Side-chain replacements in a minibinder against an Hsp90 ATPase activator homologue

The target is the Activator of Hsp90 ATPase homologue 1/2-like C-terminal domain-containing protein from a Chitinophagaceae bacterium.

Target sequence: MESLTLNKKEMAEIHFIKGSINVNANAKEVWAVLTEPDKVKAYLGSAAKTDWKQGSDISWETEQAGTAYQDKGRVLENEANKTLKYTYWSSLAGTEENEENASIISWSLENSMEGLTTLTYLRENIPTLEERAMLEEQLPSMLDEIKRLAEE

Starting binder sequence: MSEEERERLKKRAEELLEELVKLKKQAKSAPPEERERLMEIAQEYMEEGREIYKKLSPPDSILAARVQNAALRIKQLLRRQ

This is the structural model for those sequences.
Amino acid sequence: MESLTLNKKEMAEIHFIKGSINVNANAKEVWAVLTEPDKVKAYLGSAAKTDWKQGSDISWETEQAGTAYQDKGRVLENEANKTLKYTYWSSLAGTEENEENASIISWSLENSMEGLTTLTYLRENIPTLEERAMLEEQLPSMLDEIKRLAEE
Amino acid sequence: MSEEERERLKKRAEELLEELVKLKKQAKSAPPEERERLMEIAQEYMEEGREIYKKLSPPDSILAARVQNAALRIKQLLRRQ
């Protein structure tokens, strides 16, 4: 029974999810969905407050059900129309806001031909298999919504 | 699915989010003897959100995904106390 009491940090394996989708739009249109406030709110349900510059903070706010909490992050990489990478930390996690406790989200865009972009999502440092499974189940619909918005 | 059923599911997801706001407040100050009970409630809400999520299409399904995410965050909060 003692093995069942291992703390989460010692049992934390690096979990990740990755998925791709082909979007019938150029990289510029896909990039707009990932970065423009109203479009981000449309596919995530929360507006991102940030200038997306490398090193800048990100806050995500929600207005749903009167909940007034902020998730936070920091932009790690921004190569316009190609790569957007940032950290994500939830204020509800009960952990300190730092790199060890943050997930890392990466978006990669490959514009293989005119009007066709492959969008790839990678999320790393997911602390539990349960969270990975939930996020993996949600990923296709999130990518489908980004596709829909970009192809408008 | 009918428009009436779709709207009913969206309304239910909204209700679950409201309940999760209340549950979050309880979880933040939960004494040890209450943590397992609150964990089970969060799990039930998470599973209901998942079932709604499976029935809806984007963008309607986003609200149900938020139910699942909020419930999981509450479970994580309770585990770390």

All structures and binding effects described here are computed predictions, not measurements.

Variant 1. The first replacement is R50M, in helix 2 of the binder. Its predicted affinity is about the same as that of the template, meaning the best design so far, here the starting sequence. Arg50 forms a salt bridge with the target's Glu137, whereas the uncharged methionine finds no lasting partner. Elsewhere, binder Lys24 meets target Gly94, binder Arg66 hydrogen-bonds to target Tyr69, and binder Gln76 trades its hydrogen bond to target Glu131 for one to Thr128. The salt bridge may be worth little, or these adjustments may offset its loss. Arg50 stays.

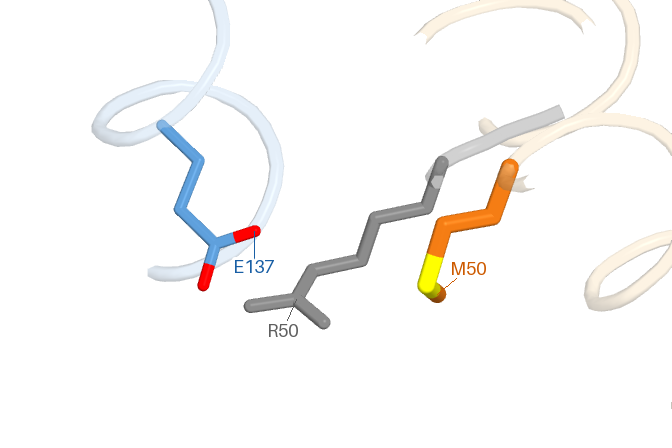
R50M beside target Glu137, with the old side chain in gray, the new one in orange and target residues in blue. Each close-up shows one of several predicted models, with close polar atoms joined by dashes; only those that persist from model to model count as bonds in the text.

Variant 2. For L63F, in helix 3, the computed binding call is unchanged from the template. Leucine rests against the target's Gln64, a loop residue, and phenylalanine does the same. The larger ring fits but picks up no new partner, which probably explains why the extra hydrophobic surface earns nothing. The template keeps Leu63.

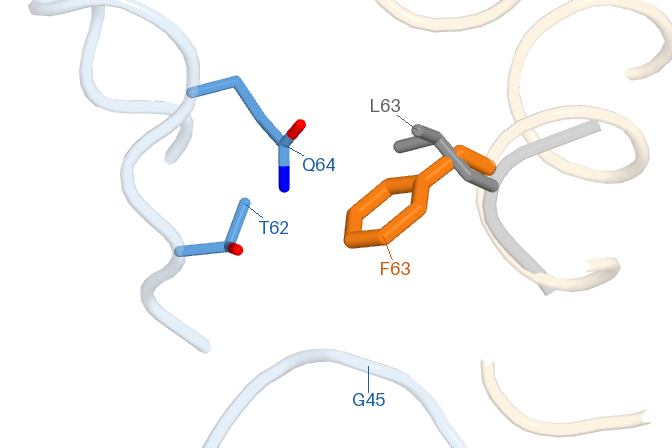
L63F with target Gly45, Thr62 and Gln64, the old binder overlaid on the new pose.

Variant 3. The E14L replacement in helix 1 is predicted to be essentially neutral for affinity. Glu14 only grazes the target's Gln64, and leucine makes no persistent contact. Binder Arg80 gains a hydrogen bond to the backbone of target Gly94, with no evident payoff. Position 14 seems too peripheral for a swap from acidic to hydrophobic to matter, and the glutamate remains.

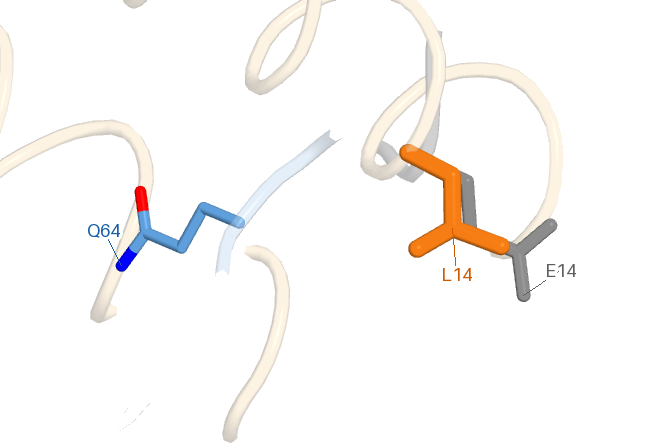
E14L next to target Gln64.

Variant 4. With R79T, near the end of helix 3, the modelled interaction keeps roughly the strength of the template. Arg79 makes a salt bridge with the target's Glu130, and the short, neutral threonine loses touch with the target. Ion pairs near solvent often contribute little, because water stabilizes the separate charges well. Glu130 also pairs with binder Lys75 in the starting design, which may cushion the loss. Arg79 is retained.

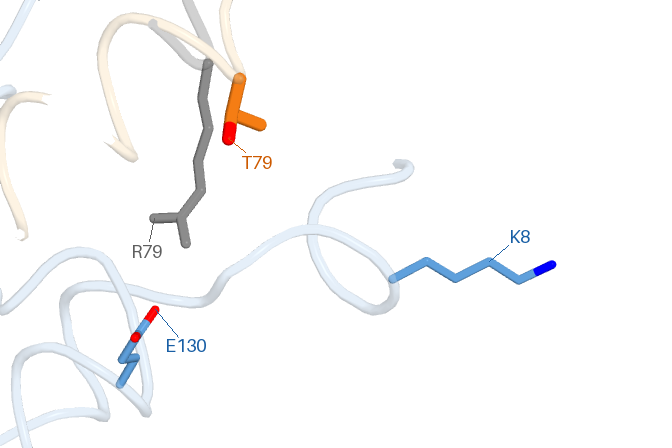
R79T with target Lys8 and Glu130.

Variant 5. The Y53G variant, altered in helix 2, has a lower predicted affinity than the template. Tyr53 lies against the target's Gln138 and hydrogen-bonds to its backbone, and glycine can do neither. Binder Ile62 also comes away from target Tyr43, and binder Gln76 loses its bond to target Glu131. The ring plausibly helps seat the binder on this target helix, although glycine's poor helix propensity could add to the cost. The tyrosine stays.

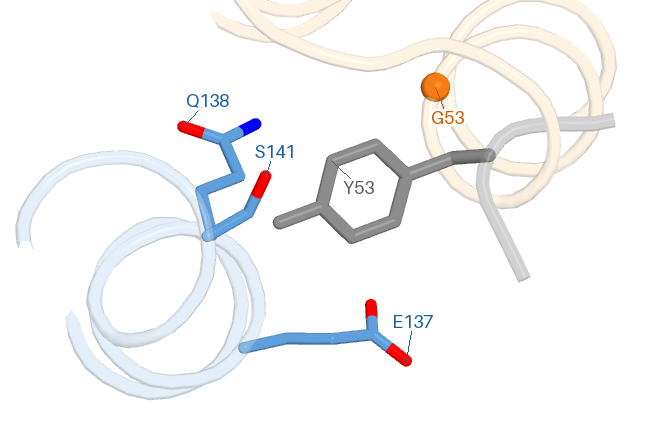
Y53G opposite target Glu137, Gln138 and Ser141.

Variant 6. For L17F, in helix 1, the computed call is improved binding relative to the template. Leu17 merely brushes the target's Gln64, while phenylalanine settles against both Gln64 and Tyr69. Binder Arg66 also gains contact with target Gly45 and Thr62. The likely benefit is better coverage of these target loops, where the exposed ring of Tyr69 would be a good partner for a nonpolar side chain. L17F becomes the template.

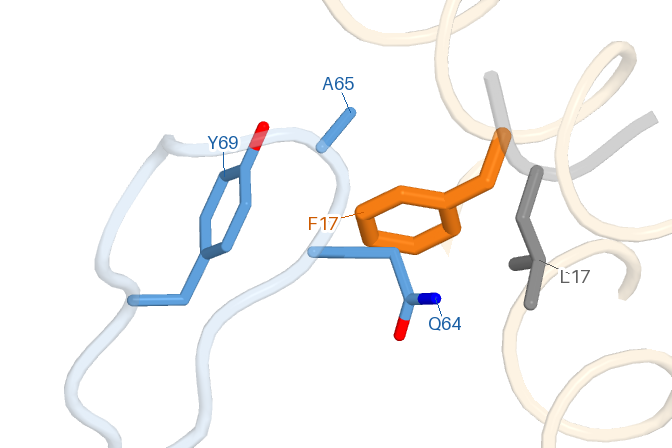
L17F with target Gln64, Ala65 and Tyr69.

Variant 7. The A65F replacement in helix 3 is predicted to reduce affinity sharply. The binder's Ala65 sits just within reach of the target's Gln138, and phenylalanine presses against Met134, Leu135 and Gln138. More contact with hydrophobic residues might look attractive, but a rigid ring needs room. My inference is that the two helices already approach closely here, so the added bulk strains the fit. The alanine is kept.

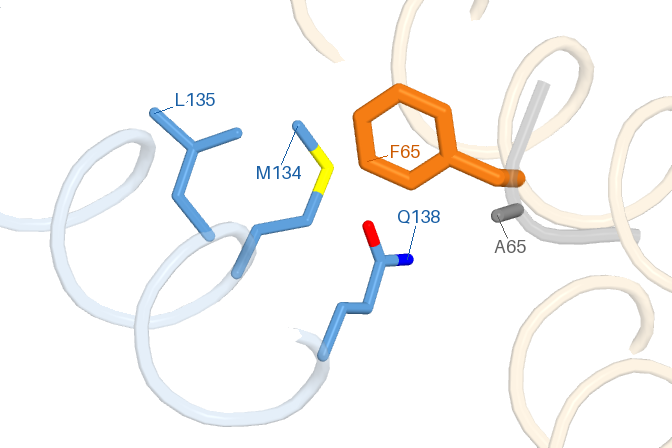
A65F against target Met134, Leu135 and Gln138.

Variant 8. With R79L, the modelled interaction is about as strong as the template's. The salt bridge to the target's Glu130 disappears, and leucine makes no stable contact in its place. A polar and a hydrophobic side chain have now given the same result, which suggests that this bridge is dispensable. Nothing is gained either, so Arg79 remains.

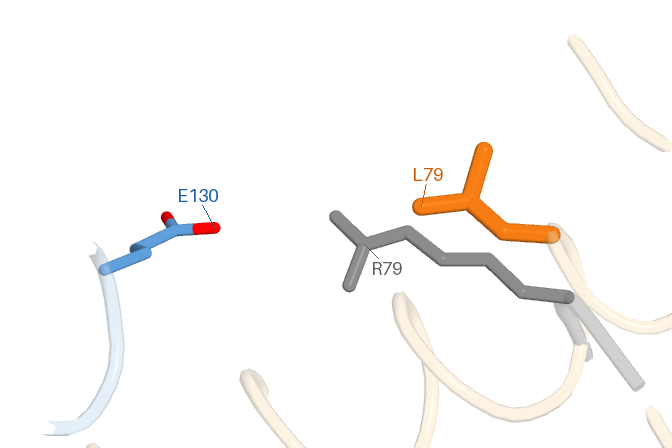
R79L near target Glu130.

Variant 9. The L63S variant's affinity, as predicted, is close to that of the template. Leucine's contact with the target's Gln64 shrinks to a glancing one with serine. Since neither enlarging this helix 3 side chain nor making it small and polar has much effect, the contact appears to carry little weight. Leu63 stays in place.

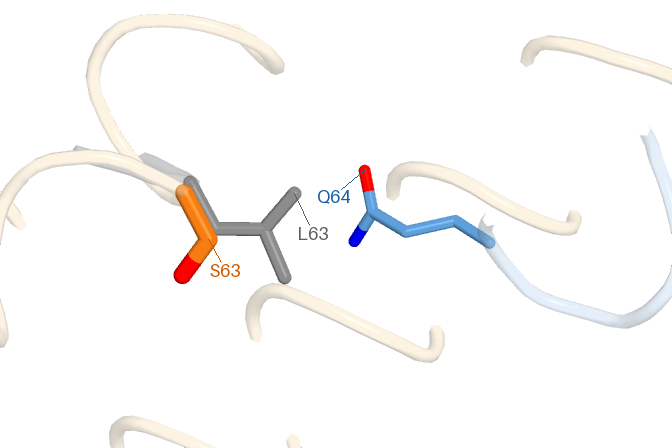
L63S beside target Gln64.

Variant 10. For Y53S, the computed call is weakened binding relative to the template. Serine retains a hydroxyl but is too short to reproduce tyrosine's packing and backbone hydrogen bond at the target's Gln138. Binder Gln68 picks up a hydrogen bond to Gln138, while binder Leu63 and Arg66 lose their links to target Gln64 and Ser46, respectively. With both glycine and serine falling short, the missing tyrosine side chain is a likelier cause than glycine's flexibility alone. Tyr53 is kept.

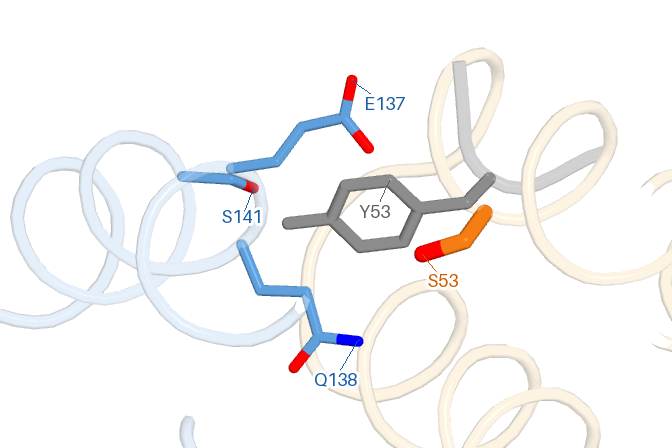
Y53S opposite target Glu137, Gln138 and Ser141.

Variant 11. The K24H replacement in helix 1 is predicted to enhance affinity. Lysine lies along the target's Leu92 and hydrogen-bonds to the backbone of Ser91. Histidine keeps the Leu92 contact and bonds to the backbone of Leu92 itself. Elsewhere, binder Ala65 closes in on target Gln138, and binder Arg66 loses its bond to target Ser46. A compact ring that offers both a flat face and a hydrogen-bonding edge may suit this loop better than a flexible lysine. The template is now L17F/K24H.

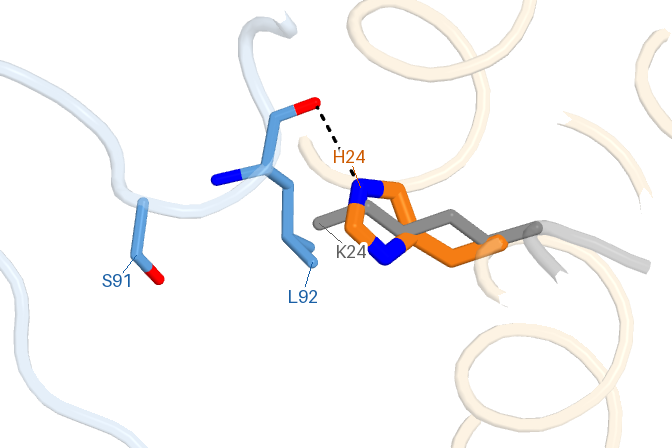
K24H with target Ser91 and Leu92.

Variant 12. With Q68M, in helix 3, the modelled interaction holds at about the template's strength. Both side chains lean on the target's Met134, while binder Asn69 loses contact with that residue and binder Arg73 with target Ala93. Methionine is the more hydrophobic partner, but any advantage may be cancelled by those losses. Gln68 is retained.

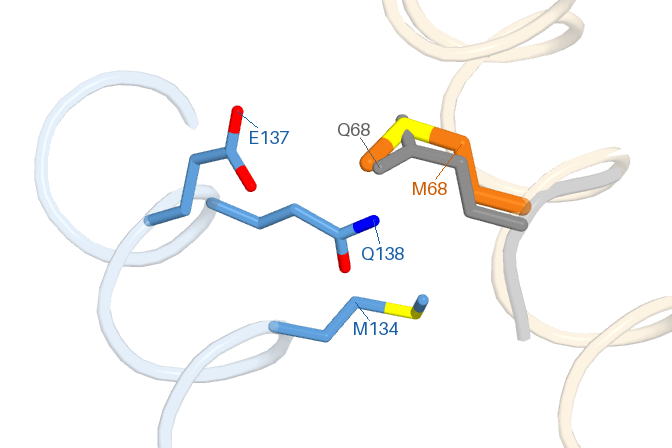
Q68M with target Met134, Glu137 and Gln138.

Variant 13. The M46V variant, altered in helix 2, has a far lower predicted affinity than the template. The binder's Met46 extends to the target's Met134, and valine does not. Binder Arg73 also loses contact with target Ser90, and binder Gln76 its hydrogen bond to target Glu131. A short, beta-branched residue probably leaves a gap and may disturb the packing between helices 2 and 3, which would explain losses away from the replacement. Met46 stays.

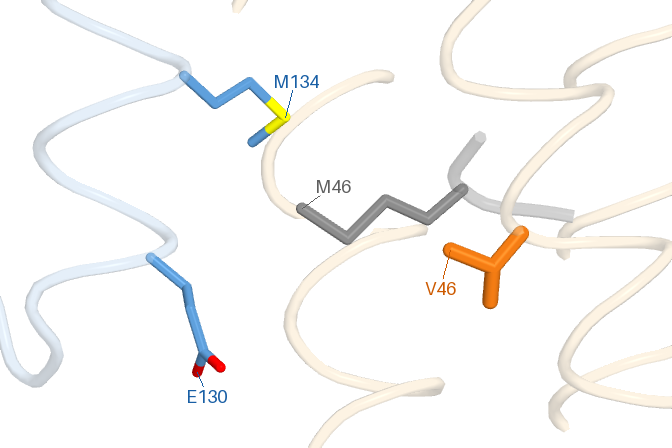
M46V near target Glu130 and Met134.

Variant 14. For N69S, in helix 3, the computed binding call is weaker than the template. The binder's Asn69 nestles against the target's Met134 and hydrogen-bonds to Gln138, whereas serine scarcely reaches either. Binder Val21 also parts from target Thr67. Polarity alone seems insufficient here, since the side chain presumably needs enough length to fill the space and deliver its hydrogen bond. The asparagine remains.

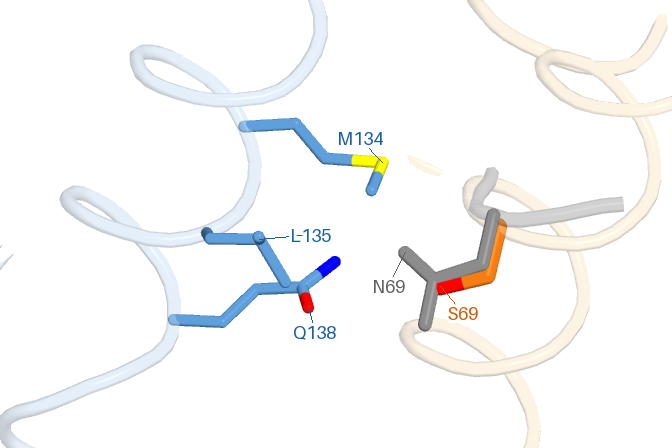
N69S with target Met134, Leu135 and Gln138.

Variant 15. The F17V replacement in helix 1 is predicted to leave affinity roughly unchanged. Valine keeps the contact with the target's Tyr69 but gives up Gln64, and the whole pose shifts. Binder Arg50 now meets target Met134, and binder Pro59 meets target Ser141 and Glu145. Meanwhile, binder Val21, His24 and Pro58 lose contact with target Thr67, Leu92 and Ser141, respectively. An aromatic ring is apparently not essential. Reaching Tyr69, which the original leucine fails to do, may be what counts, though the shift clouds the comparison. Phe17 is kept.

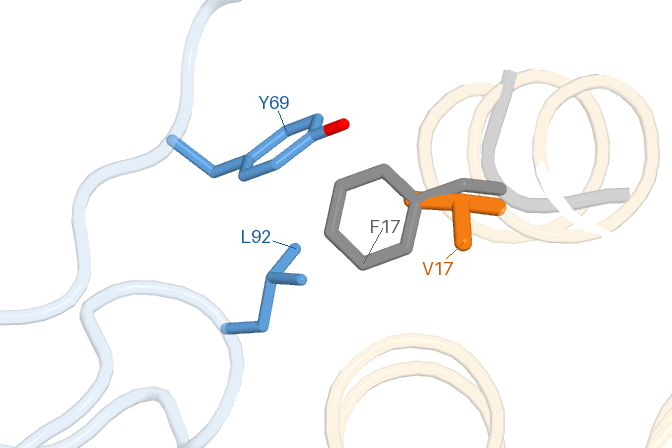
F17V with target Tyr69 and Leu92, the old binder overlaid on the new pose.

Variant 16. With R66K, in helix 3, the modelled interaction about matches the template in strength. Arginine lies against the target's Gly45 and Thr62 and hydrogen-bonds to Thr62 and Tyr69. Lysine also rests on Gly45 and bonds to Thr62, but its other hydrogen bonds go to Ser46 and the Gly45 backbone. These loops offer several acceptors, so either long, positively charged donor seems able to find partners. Arg66 stays.

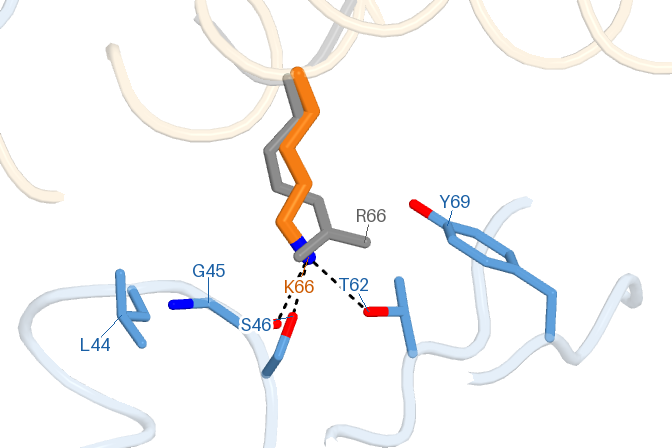
R66K among target Leu44, Gly45, Ser46, Thr62 and Tyr69.

Variant 17. The H24Y variant's predicted affinity is far below that of the template. Histidine touches the target's Leu92 and hydrogen-bonds to its backbone, but with tyrosine the binder cannot be placed reliably, so there are no trustworthy new contacts to explain the drop. One possibility is that the larger ring fails to fit where flexible lysine and compact histidine both do. His24 is retained.

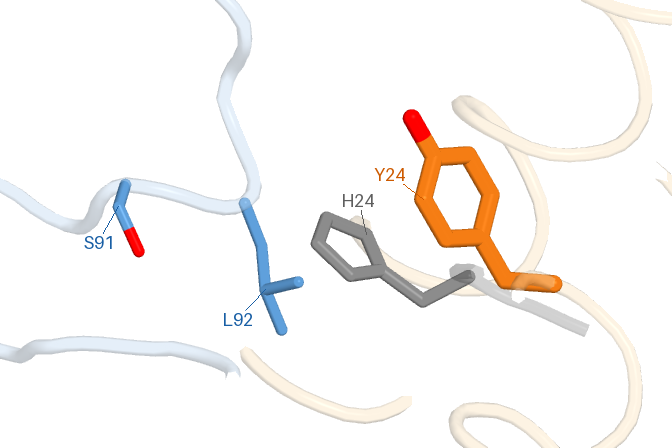
H24Y near target Ser91 and Leu92.

Variant 18. For R73Q, in helix 3, the computed call is stronger binding than the template. Arginine contacts the target's Ser90, Leu92 and Ala93 and forms a salt bridge with Glu131, but it also sits close to the target's positively charged Arg123. Glutamine keeps the Ser90 and Leu92 contacts and hydrogen-bonds to Glu131. In addition, binder Arg66 bonds to the backbone of target Leu44, and binder Gln76 gains packing and a hydrogen bond with target Thr128. The neutral amide probably relieves charge repulsion while still satisfying Glu131. This replacement is carried forward.

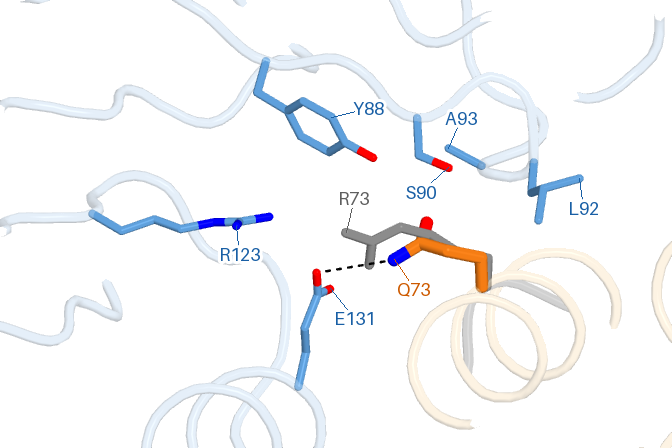
R73Q with target Tyr88, Ser90, Leu92, Ala93, Arg123 and Glu131.

The best design overall is L17F/K24H/R73Q. It is predicted to bind far better than the starting sequence, and its interface is modelled with confidence.

Final binder sequence: MSEEERERLKKRAEELFEELVKLHKQAKSAPPEERERLMEIAQEYMEEGREIYKKLSPPDSILAARVQNAALQIKQLLRRQ

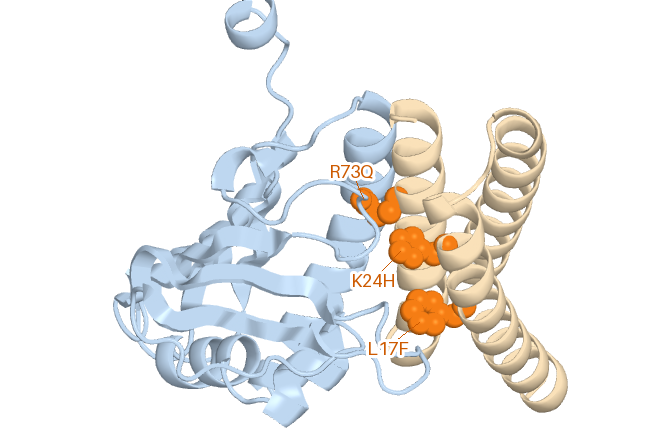
The final complex, with the target in pale blue, the binder in pale orange and the side chains changed by L17F/K24H/R73Q as orange spheres.

The predictions favor a binder that fits closely around the target's Met134 and Gln138. On the binder, that means tyrosine at 53, asparagine's length and hydrogen bonding at 69, and a small residue at 65. Methionine is also favored at 46, perhaps partly as structural support, since it is not among the final design's direct contacts. Binder Leu72 lies across target Glu130, Glu131 and Met134, binder Ile62 covers target Tyr43 and Leu44, and binder Pro58 meets target Ser141 and Glu145, but these positions are untested.

Against the target's loops, the predictions favor a nonpolar residue at binder position 17 that reaches Tyr69, histidine at 24 beside Leu92, and arginine or lysine at 66. At 73 they favor a neutral amide that can bond to target Glu131 without bringing positive charge near Arg123. Binder positions 14, 63 and 68 tolerate the replacements tried, and the salt bridges from 50 and 79 each appear optional. The changes to avoid, according to these models, are a bulky ring at 65, tyrosine at 24, and shortening the side chains at 46, 53 or 69.